# Editing an antibody Fv against ribosome-binding factor A

The target is ribosome-binding factor A from [Eubacterium] brachy. Structures and outcomes here are all computed, so every effect on binding is a prediction.

Target sequence: MGRGYRAGRLGEEIRKVASELLIHQLKDPRLMTGMVGVTGVDVSADGSYATIYMSYLPVGDMDNLNVEKAKKDVIEAMEHSKGIIKREIGKHVKIRHIPELLFKYDKSLDYGRRIDELIEQVHKDEE

Starting Fv: VH: QVQLQESGPGLVKPSETLSLTCSVSGASINNRLWIWIRQPAGKGLEWIGRFFTPQLPYYNPSLRSRVTMSVDTSKNQFSLKLTSVTAADTAVYYCARQGVGGERGGVVDYWGQGTLVTVSS VL: DIQMTQSPATLSASVGDRVSITCRASQSINSALAWYQQKPGKAPKLLIYKASTLQSGVPSRFSGSGSGSEFTLTISSLQPDDFAIYYCQQSRLASVTFGQGTKVEIK

Here is the predicted structure of the unmutated complex.
Amino acid sequence: MGRGYRAGRLGEEIRKVASELLIHQLKDPRLMTGMVGVTGVDVSADGSYATIYMSYLPVGDMDNLNVEKAKKDVIEAMEHSKGIIKREIGKHVKIRHIPELLFKYDKSLDYGRRIDELIEQVHKDEE
Amino acid sequence: QVQLQESGPGLVKPSETLSLTCSVSGASINNRLWIWIRQPAGKGLEWIGRFFTPQLPYYNPSLRSRVTMSVDTSKNQFSLKLTSVTAADTAVYYCARQGVGGERGGVVDYWGQGTLVTVSS
Amino acid sequence: DIQMTQSPATLSASVGDRVSITCRASQSINSALAWYQQKPGKAPKLLIYKASTLQSGVPSRFSGSGSGSEFTLTISSLQPDDFAIYYCQQSRLASVTFGQGTKVEIK
């Protein structure tokens, strides 16, 4: 196998690894108040950067829910875990250089801005 | 009213796959947290997993390697698969809904009636 | 994750008795605690959420108290319909963690 990954294929492989880690290995308490997911990964053309797109759905009872603070905390937790994530990418994806990781929210799947709508929908179910 | 009903085989052979489906009526399956909980006879409640979208599953670590949940929006149903079953997996299985945010965030507010699954030769 | 411990495991009581069940969390969950009642052959039924808020349709003899890591379910005057198993559940985190259960049985 003398060929590396194309950027799109590398992005999908990074997405799978990051999702697996997030679900099963990362234990930062800031990740535990809701459901955090990886919705996509864009790798730069030269492979030096990978942007990991996140989603967040607040689930637990957080008294005076502050969705924007929770979303910031999730990003900080992912930044704190960056080293672990890079290590796992290196174990599972055969690439020469591990990209530098950037974490951003997927604006099309930003459930934090929709939380009031979700709560309202749930209340309608009760009636 | 929201109602949940489990369905699937009541008897499963050891080492095979347990498959259950939950039919949801009275509400759309979209944009809700769906969970599976089980209860062995005379024992407590054990959460199996939670599903919101394909990108956001979360499974009980003790079962994670054997669990898959999925949703069929066209039928308003969600499903559980548990592989490599043993007698220890014999239990009543409940499908349920978990609340999202607010005062009821994290609370299990709707339960199915439960279905017994026996793992036996 | 958060561990939930109930006590007692079994409670024997007579109709009309005042009974209390304790639930302890391994870390603070503020007021994010729910109580459920389960009768034989039935699914659990929500009684109380947010430690002390009574679910609609639940008799007023049920009450909940506590915050932080220690919580109590109280039945002020036990009725025949109240002999069941009771579970607490933390709702602070997205995970779902139940206590071990307390069986309330006739003396």

Numbering runs sequentially along each chain, not by an antibody scheme. Binder residues are labelled heavy or light, and all others belong to the target.

The starting design rests heavy Leu33, Arg50, Phe52 and Val100 on a largely hydrophobic surface that includes target Met35, Leu57 and Tyr111. Heavy Pro57 and Arg64 reach the helix bearing Ile23 and His24, while heavy Arg32, Arg97 and Arg104 form salt bridges with Asp125 or Glu126 near the target's C-terminus. The light chain meets the loops around Met32 and Asp61. Each variant is built on, and compared with, the best design so far: the incumbent.

## 1. Heavy L56H, light A94Q

Heavy Leu56 in CDR-H2 grazes the target around Met35 and Tyr111. Light Ala94 in CDR-L3 lies against Gly34 and shares a backbone hydrogen bond with Met32. The variant is predicted to bind more weakly and is dropped. It has no reliable placement, so its contacts cannot be read, though polar side chains may suit these nonpolar surroundings poorly.

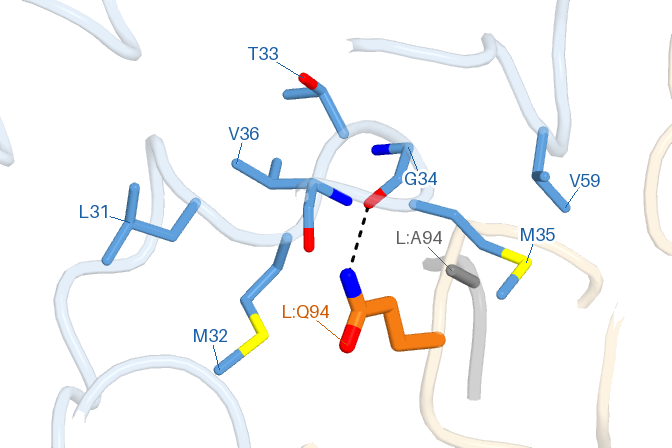
Light A94Q beside target Met32, Gly34 and Met35, with the old side chain gray, the new one orange and target residues blue, as in all close-ups. In every panel, a dashed line is a polar contact in that particular model; the text counts only contacts that most of the models share.

## 2. Heavy T53M/G102A

Heavy Thr53 in CDR-H2 brushes Tyr111, and heavy Gly102 in CDR-H3 only skims Asp61 and Ile119. The pair is predicted to be harmful, and the starting design stays. The modeled binding mode is uncertain. Added bulk or lost glycine flexibility could disturb the loops, but neither edit is isolated.

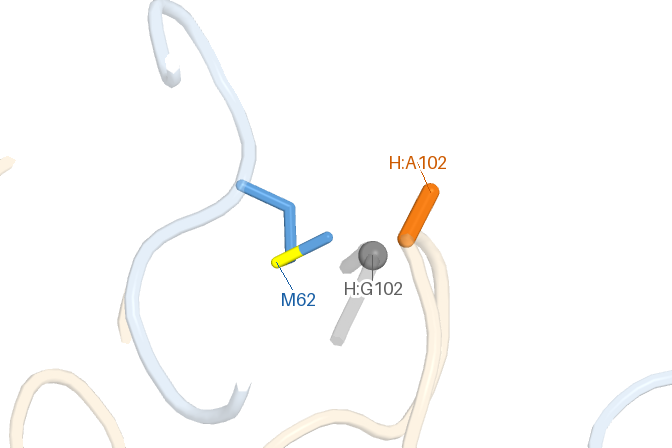
Heavy G102A near target Met62.

## 3. Heavy P57I/Y59L

In CDR-H2, heavy Pro57 leans on Ile23, while heavy Tyr59 has no lasting contact. This variant is predicted to bind far more tightly and becomes the incumbent. Heavy Leu59 now sits against Ile23 and His24, and heavy Ile57 lightly meets Ile23 and Met35. Nearby, heavy Gln55 gains Thr39 and heavy Leu56 gains Ser55. Leucine plausibly fits the helix face better, and removing proline may let the loop settle; the credit is shared.

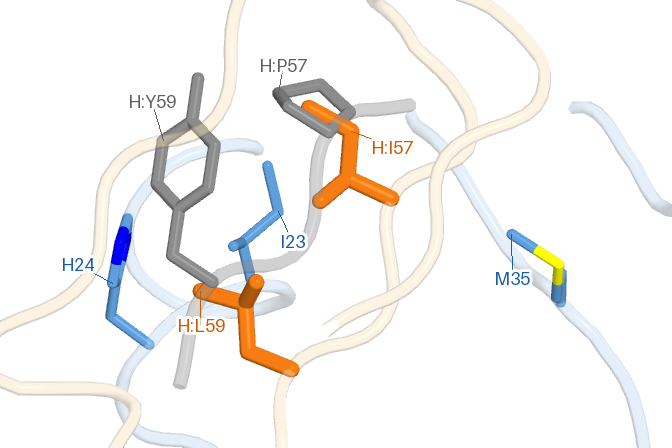
Heavy P57I/Y59L with target Ile23, His24 and Met35.

## 4. Heavy R32L/L56I

Heavy Arg32 in CDR-H1 hydrogen-bonds to the Gln121 backbone and pairs with Asp125. Heavy Leu56 nestles against Met35, Val36, Ser55 and Tyr111. Binding is predicted to be much weaker, so both edits are discarded. Heavy Leu32 merely brushes Leu118, and heavy Ile56 contacts just Met35 and Gly37. Isoleucine branches closer to the backbone and may fill leucine's site badly, although the lost arginine contacts could also matter.

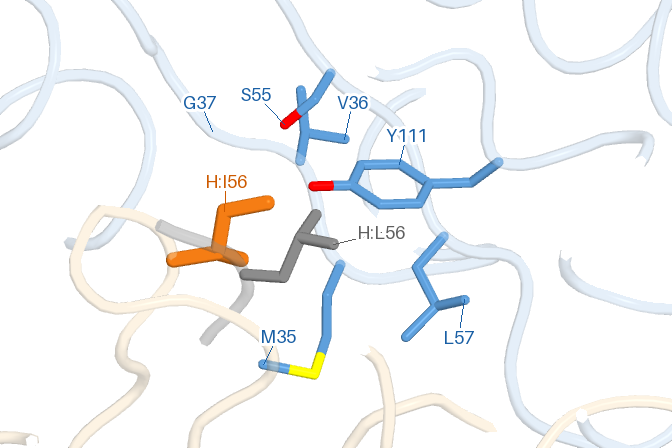
Heavy L56I among target Met35, Val36, Gly37, Ser55 and Tyr111.

## 5. Heavy L33V

Heavy Leu33 in CDR-H1 rests on Met35. Shortening it is predicted to be harmless but no improvement, and the incumbent stands. Valine keeps the Met35 contact, which suggests that a smaller hydrophobic side chain suffices here.

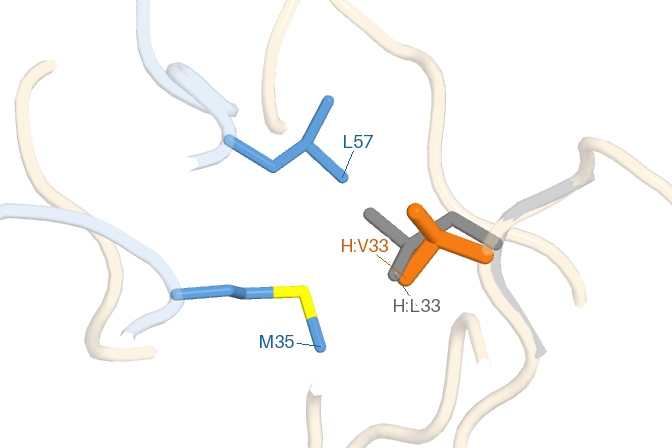
Heavy L33V next to target Met35 and Leu57.

## 6. Light K50Y/R92D

Light Lys50 in CDR-L2 forms a salt bridge with Asp63, and light Arg92 in CDR-L3 skirts Gly60 and Asp61. Together the edits are predicted to be very harmful and are not kept. The complex cannot be modeled with confidence. Removing positive charges and adding a negative one beside an acidic loop is a plausible cause.

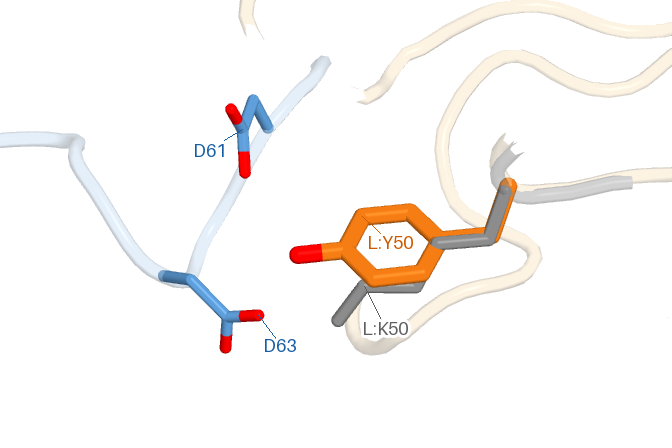
Light K50Y near target Asp61 and Asp63, with the variant laid onto the earlier design's pose.

## 7. Heavy L56Y

This edit alone replaces the heavy-chain leucine that contacts Met35, Val36, Ser55 and Tyr111. The variant is predicted to bind far more weakly, so leucine stays. No dependable pose emerges. The site probably struggles to accommodate a rigid ring tipped with a hydroxyl.

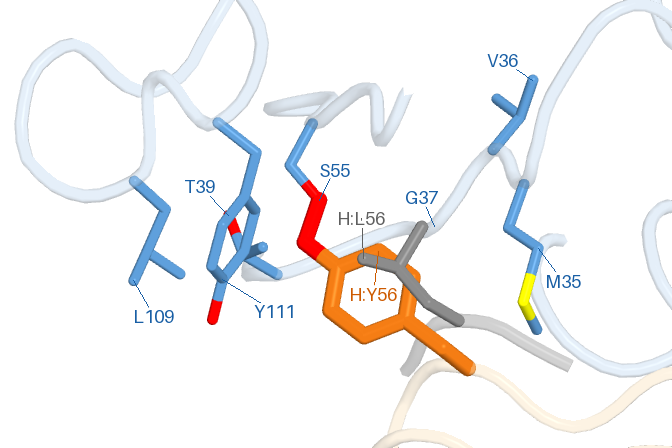
Heavy L56Y amid target Met35, Val36, Ser55 and Tyr111.

## 8. Light A94V

Light Ala94 touches Gly34 and makes its backbone hydrogen bond to Met32. Valine is predicted to be helpful, giving a new incumbent. It keeps both interactions and adds packing against Met32, Met35 and Val59, so its extra methyl groups likely fill a hydrophobic hollow. Elsewhere, heavy Arg97 and Arg104 lose salt bridges to Asp125 and Glu126 respectively, while heavy Arg32 gains one to Glu126.

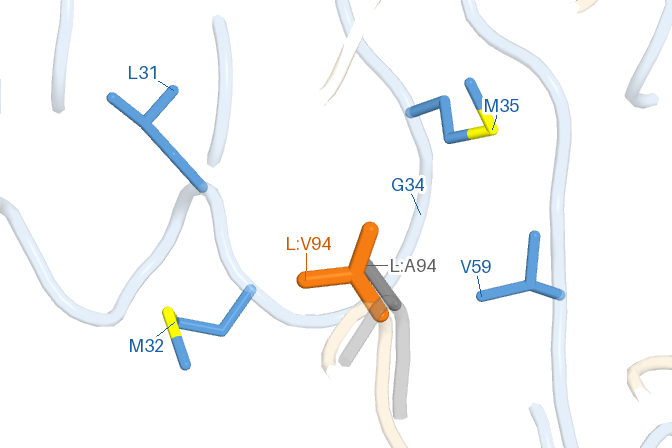
Light A94V with target Met32, Gly34, Met35 and Val59.

## 9. Heavy R97W

Heavy Arg97, at the base of CDR-H3, pairs with Glu126 in the incumbent. The edit is predicted to be harmful and is set aside. Tryptophan only grazes Val122; heavy Arg32 also loses Glu126, and heavy Val100 leaves Leu57. The lost charge, or a bulky ring shifting the loop, may be responsible.

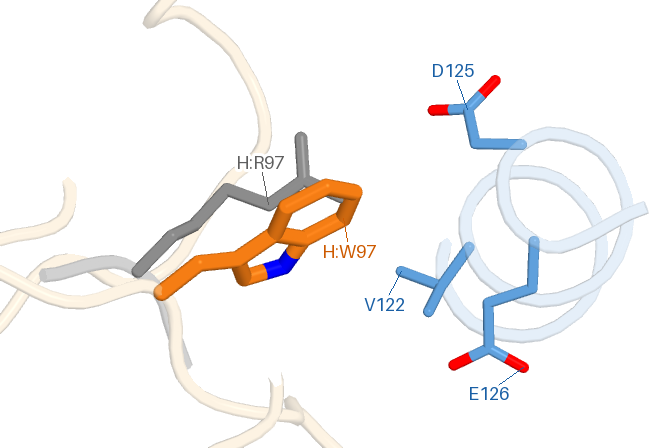
Heavy R97W near target Val122, Asp125 and Glu126.

## 10. Heavy A27R/L59T

Heavy Ala27 in CDR-H1 is in marginal contact with Glu126, and heavy Leu59 covers Ile23 and His24. The resulting Fv is predicted to bind more weakly, leaving the incumbent in place. Heavy Arg27 gains a salt bridge to Asp125 and a hydrogen bond to the Lys124 backbone. However, heavy Thr59 has no stable contact, and heavy Arg64 loses hydrogen bonds to His24. The new charge pair apparently cannot repay the loosened hold on the helix.

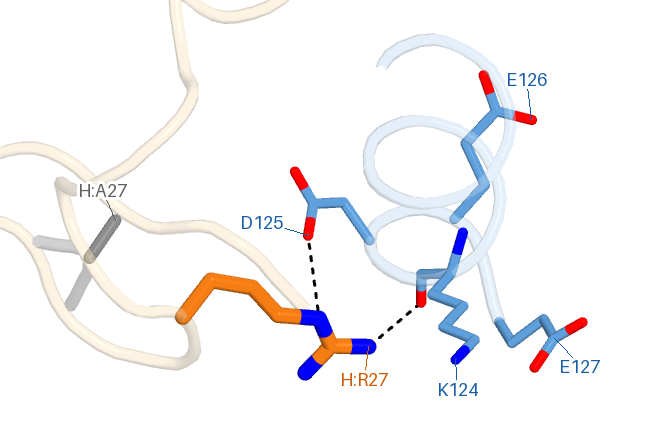
Heavy A27R beside target Lys124, Asp125 and Glu126.

## 11. Heavy L56F, light R92K

Heavy Leu56 occupies its site by Met35 and Tyr111, while light Arg92 loosely borders Val59, Gly60 and Asp61. This combination is predicted to be harmful and is not adopted. Heavy Phe56 keeps leucine's partners and adds Tyr56 and Leu57, and light Lys92 remains peripheral. Yet heavy Gln55 loses Thr39 and heavy Val100 loses Leu57, hinting that the ring displaces its neighbors.

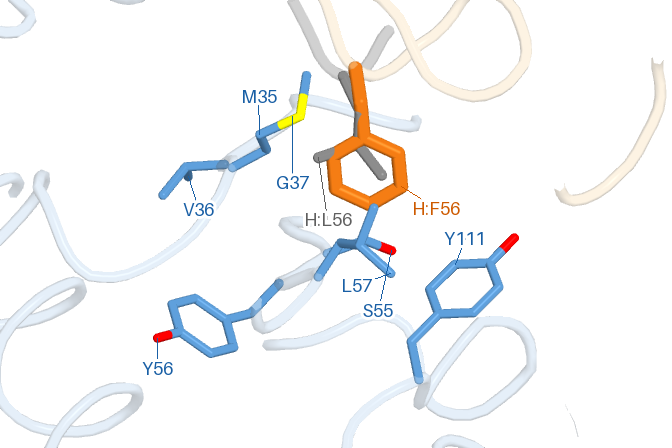
Heavy L56F among target Met35, Ser55, Tyr56, Leu57 and Tyr111.

## 12. Heavy L59V, light N30R

Heavy Leu59 lies on Ile23 and His24, and light Asn30 in CDR-L1 hydrogen-bonds to Asp61. Predicted binding is weaker, and the incumbent holds. Light Arg30 only brushes Asp61, forming no salt bridge. Heavy Val59 falls out of steady contact, and heavy Arg64 loses hydrogen bonds to His24 and Gln25. Like threonine, valine seems too short to reach the helix, though either edit could contribute.

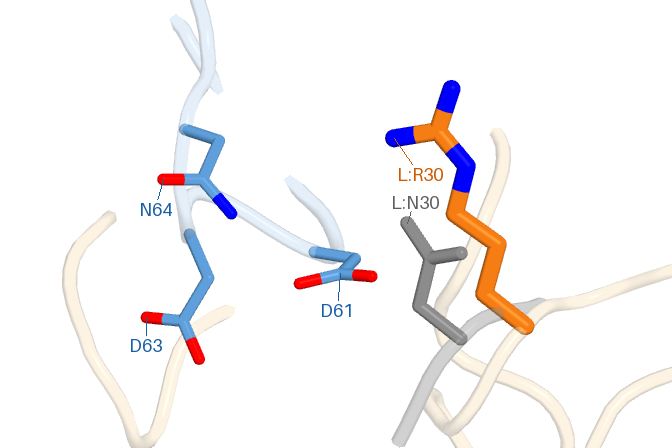
Light N30R near target Asp61, Asp63 and Asn64.

## 13. Heavy L56F/V100L

Phenylalanine again replaces heavy Leu56 beside Met35, and leucine replaces heavy Val100, which touches Leu57 and Leu118 from CDR-H3. The variant is predicted to bind more weakly and goes no further. Both side chains widen their contacts, with heavy Leu100 adding Ile115 and Ile119. Heavy Gln55 again loses Thr39, and heavy Arg32 loses Asp125. The ring common to this variant and variant 11 is a suspect, but more contact evidently need not mean a better fit.

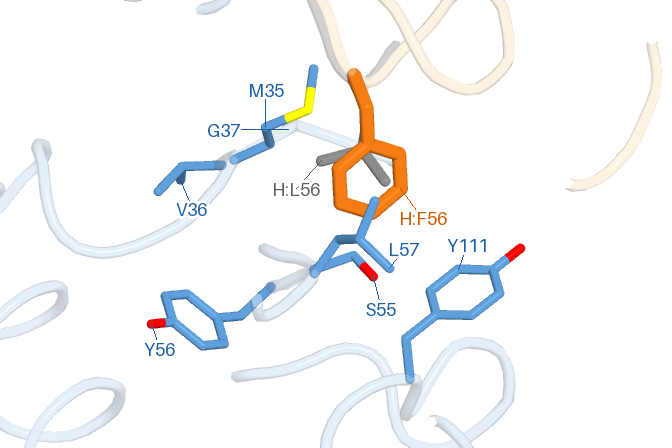
Heavy L56F with target Met35, Val36, Tyr56, Leu57 and Tyr111.

## 14. Heavy F51H/F52Y

In CDR-H2, heavy Phe51 just reaches Met35, and heavy Phe52 presses against Leu57, Tyr111 and Leu118. These edits are predicted to be strongly harmful, so both phenylalanines remain. Heavy His51 still skims Met35, but heavy Tyr52 retains only Leu57, and light Val94 loses its backbone bond to Met32. The hydroxyl may be unwelcome in this hydrophobic patch, or histidine may unsettle the loop.

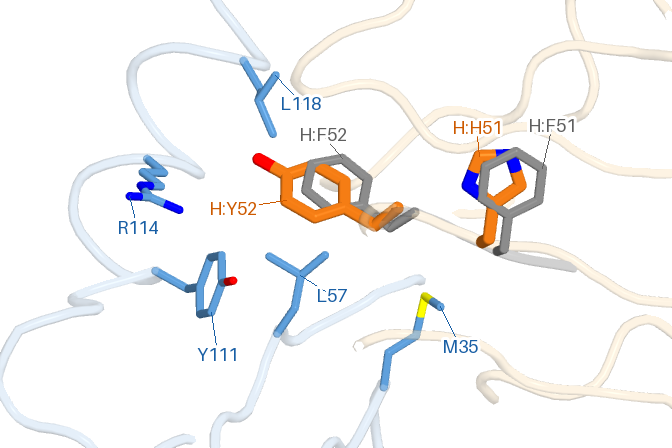
Heavy F51H/F52Y with target Met35, Leu57, Tyr111 and Leu118.

## 15. Heavy I57P/Y58K

Heavy Ile57 contacts Ile23, and heavy Tyr58 lightly touches Met32 and Met35. The variant is predicted to bind much more weakly and is abandoned. Its position on the target is unresolved. Restoring proline may undo part of variant 3's gain, while lysine would put a charge beside the methionines.

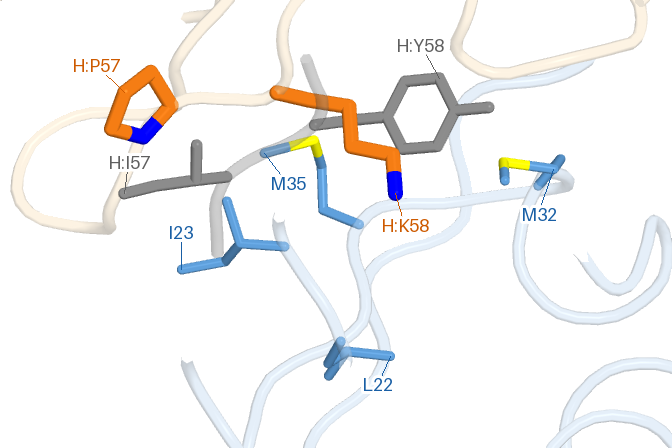
Heavy I57P/Y58K near target Ile23, Met32 and Met35.

## 16. Heavy R32Y, light K50Y

Heavy Arg32 lies against Val122 and pairs with Asp125 and Glu126, while light Lys50 pairs with Asp63. The swap is predicted to be harmless, with no clear gain, so the incumbent is unchanged. Heavy Tyr32 grazes Val122 and Glu126, and light Tyr50 grazes Asp61. The lost salt bridges appear dispensable, which points toward light R92D, alone or in combination, as the problem in variant 6.

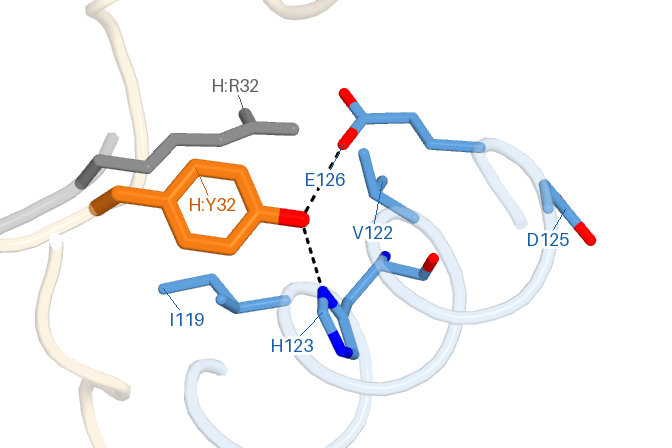
Heavy R32Y beside target Val122, Asp125 and Glu126.

## 17. Heavy R32S, light S91E

Heavy Arg32 holds the same Val122, Asp125 and Glu126 contacts, and light Ser91 in CDR-L3 sits loosely by Gly60 and Asp61. This variant is predicted to bind more tightly and takes over as incumbent. Heavy Ser32 makes no persistent contact. Light Glu91 settles against Gly60 with a backbone hydrogen bond to Asp61, and light Leu93 gains Thr33, though heavy Val100 loses Leu57. Better seating of CDR-L3 may explain the gain, but the edits are not tested apart.

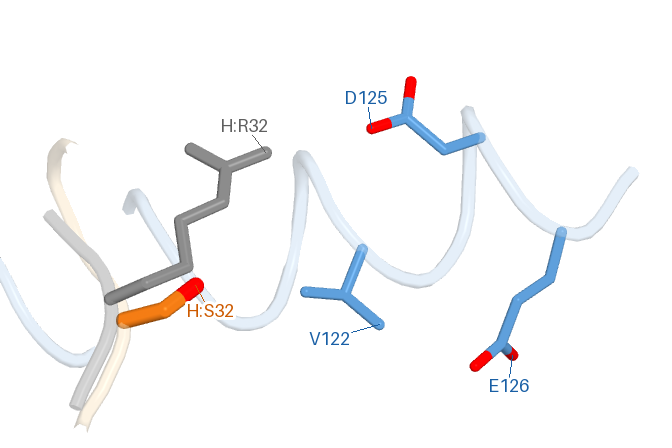
Heavy R32S near target Val122, Asp125 and Glu126.

## The final design

Variant 17 is the best overall, carrying heavy R32S/P57I/Y59L and light S91E/A94V. It is predicted to bind far more tightly than the start, with a confidently modeled interface.

Final Fv: VH: QVQLQESGPGLVKPSETLSLTCSVSGASINNSLWIWIRQPAGKGLEWIGRFFTPQLIYLNPSLRSRVTMSVDTSKNQFSLKLTSVTAADTAVYYCARQGVGGERGGVVDYWGQGTLVTVSS VL: DIQMTQSPATLSASVGDRVSITCRASQSINSALAWYQQKPGKAPKLLIYKASTLQSGVPSRFSGSGSGSEFTLTISSLQPDDFAIYYCQQERLVSVTFGQGTKVEIK

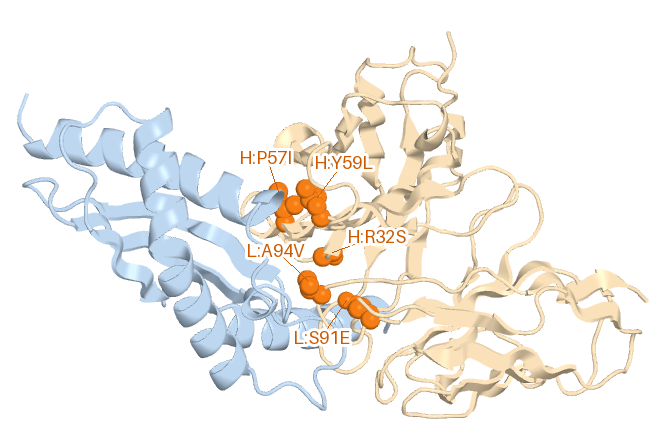
The final complex, with the target pale blue, the binder pale orange and side chains that differ from the start as orange spheres.

## What this target wants

The predictions favor closely fitted hydrophobic side chains around target Met35, Leu57 and Tyr111: leucine at heavy 56, phenylalanine at heavy 52, valine at light 94, and leucine or valine at heavy 33. On the Ile23 and His24 helix, they favor heavy Ile57 with Leu59, supported by backbone-directed hydrogen bonds from heavy Arg64. The Asp61 loop is held through the backbone of light 91 and 92 and by light Asn30.

Salt bridges to Asp125 and Glu126 look optional, since the final design has none. The predictions argue against aromatic or beta-branched replacements at heavy 56, shorter side chains at heavy 59 and tryptophan at heavy 97. With less certainty, because the edits come in pairs, they also disfavor polar additions at heavy 51, 52 and 58 or light 94, proline at heavy 57, and aspartate at light 92.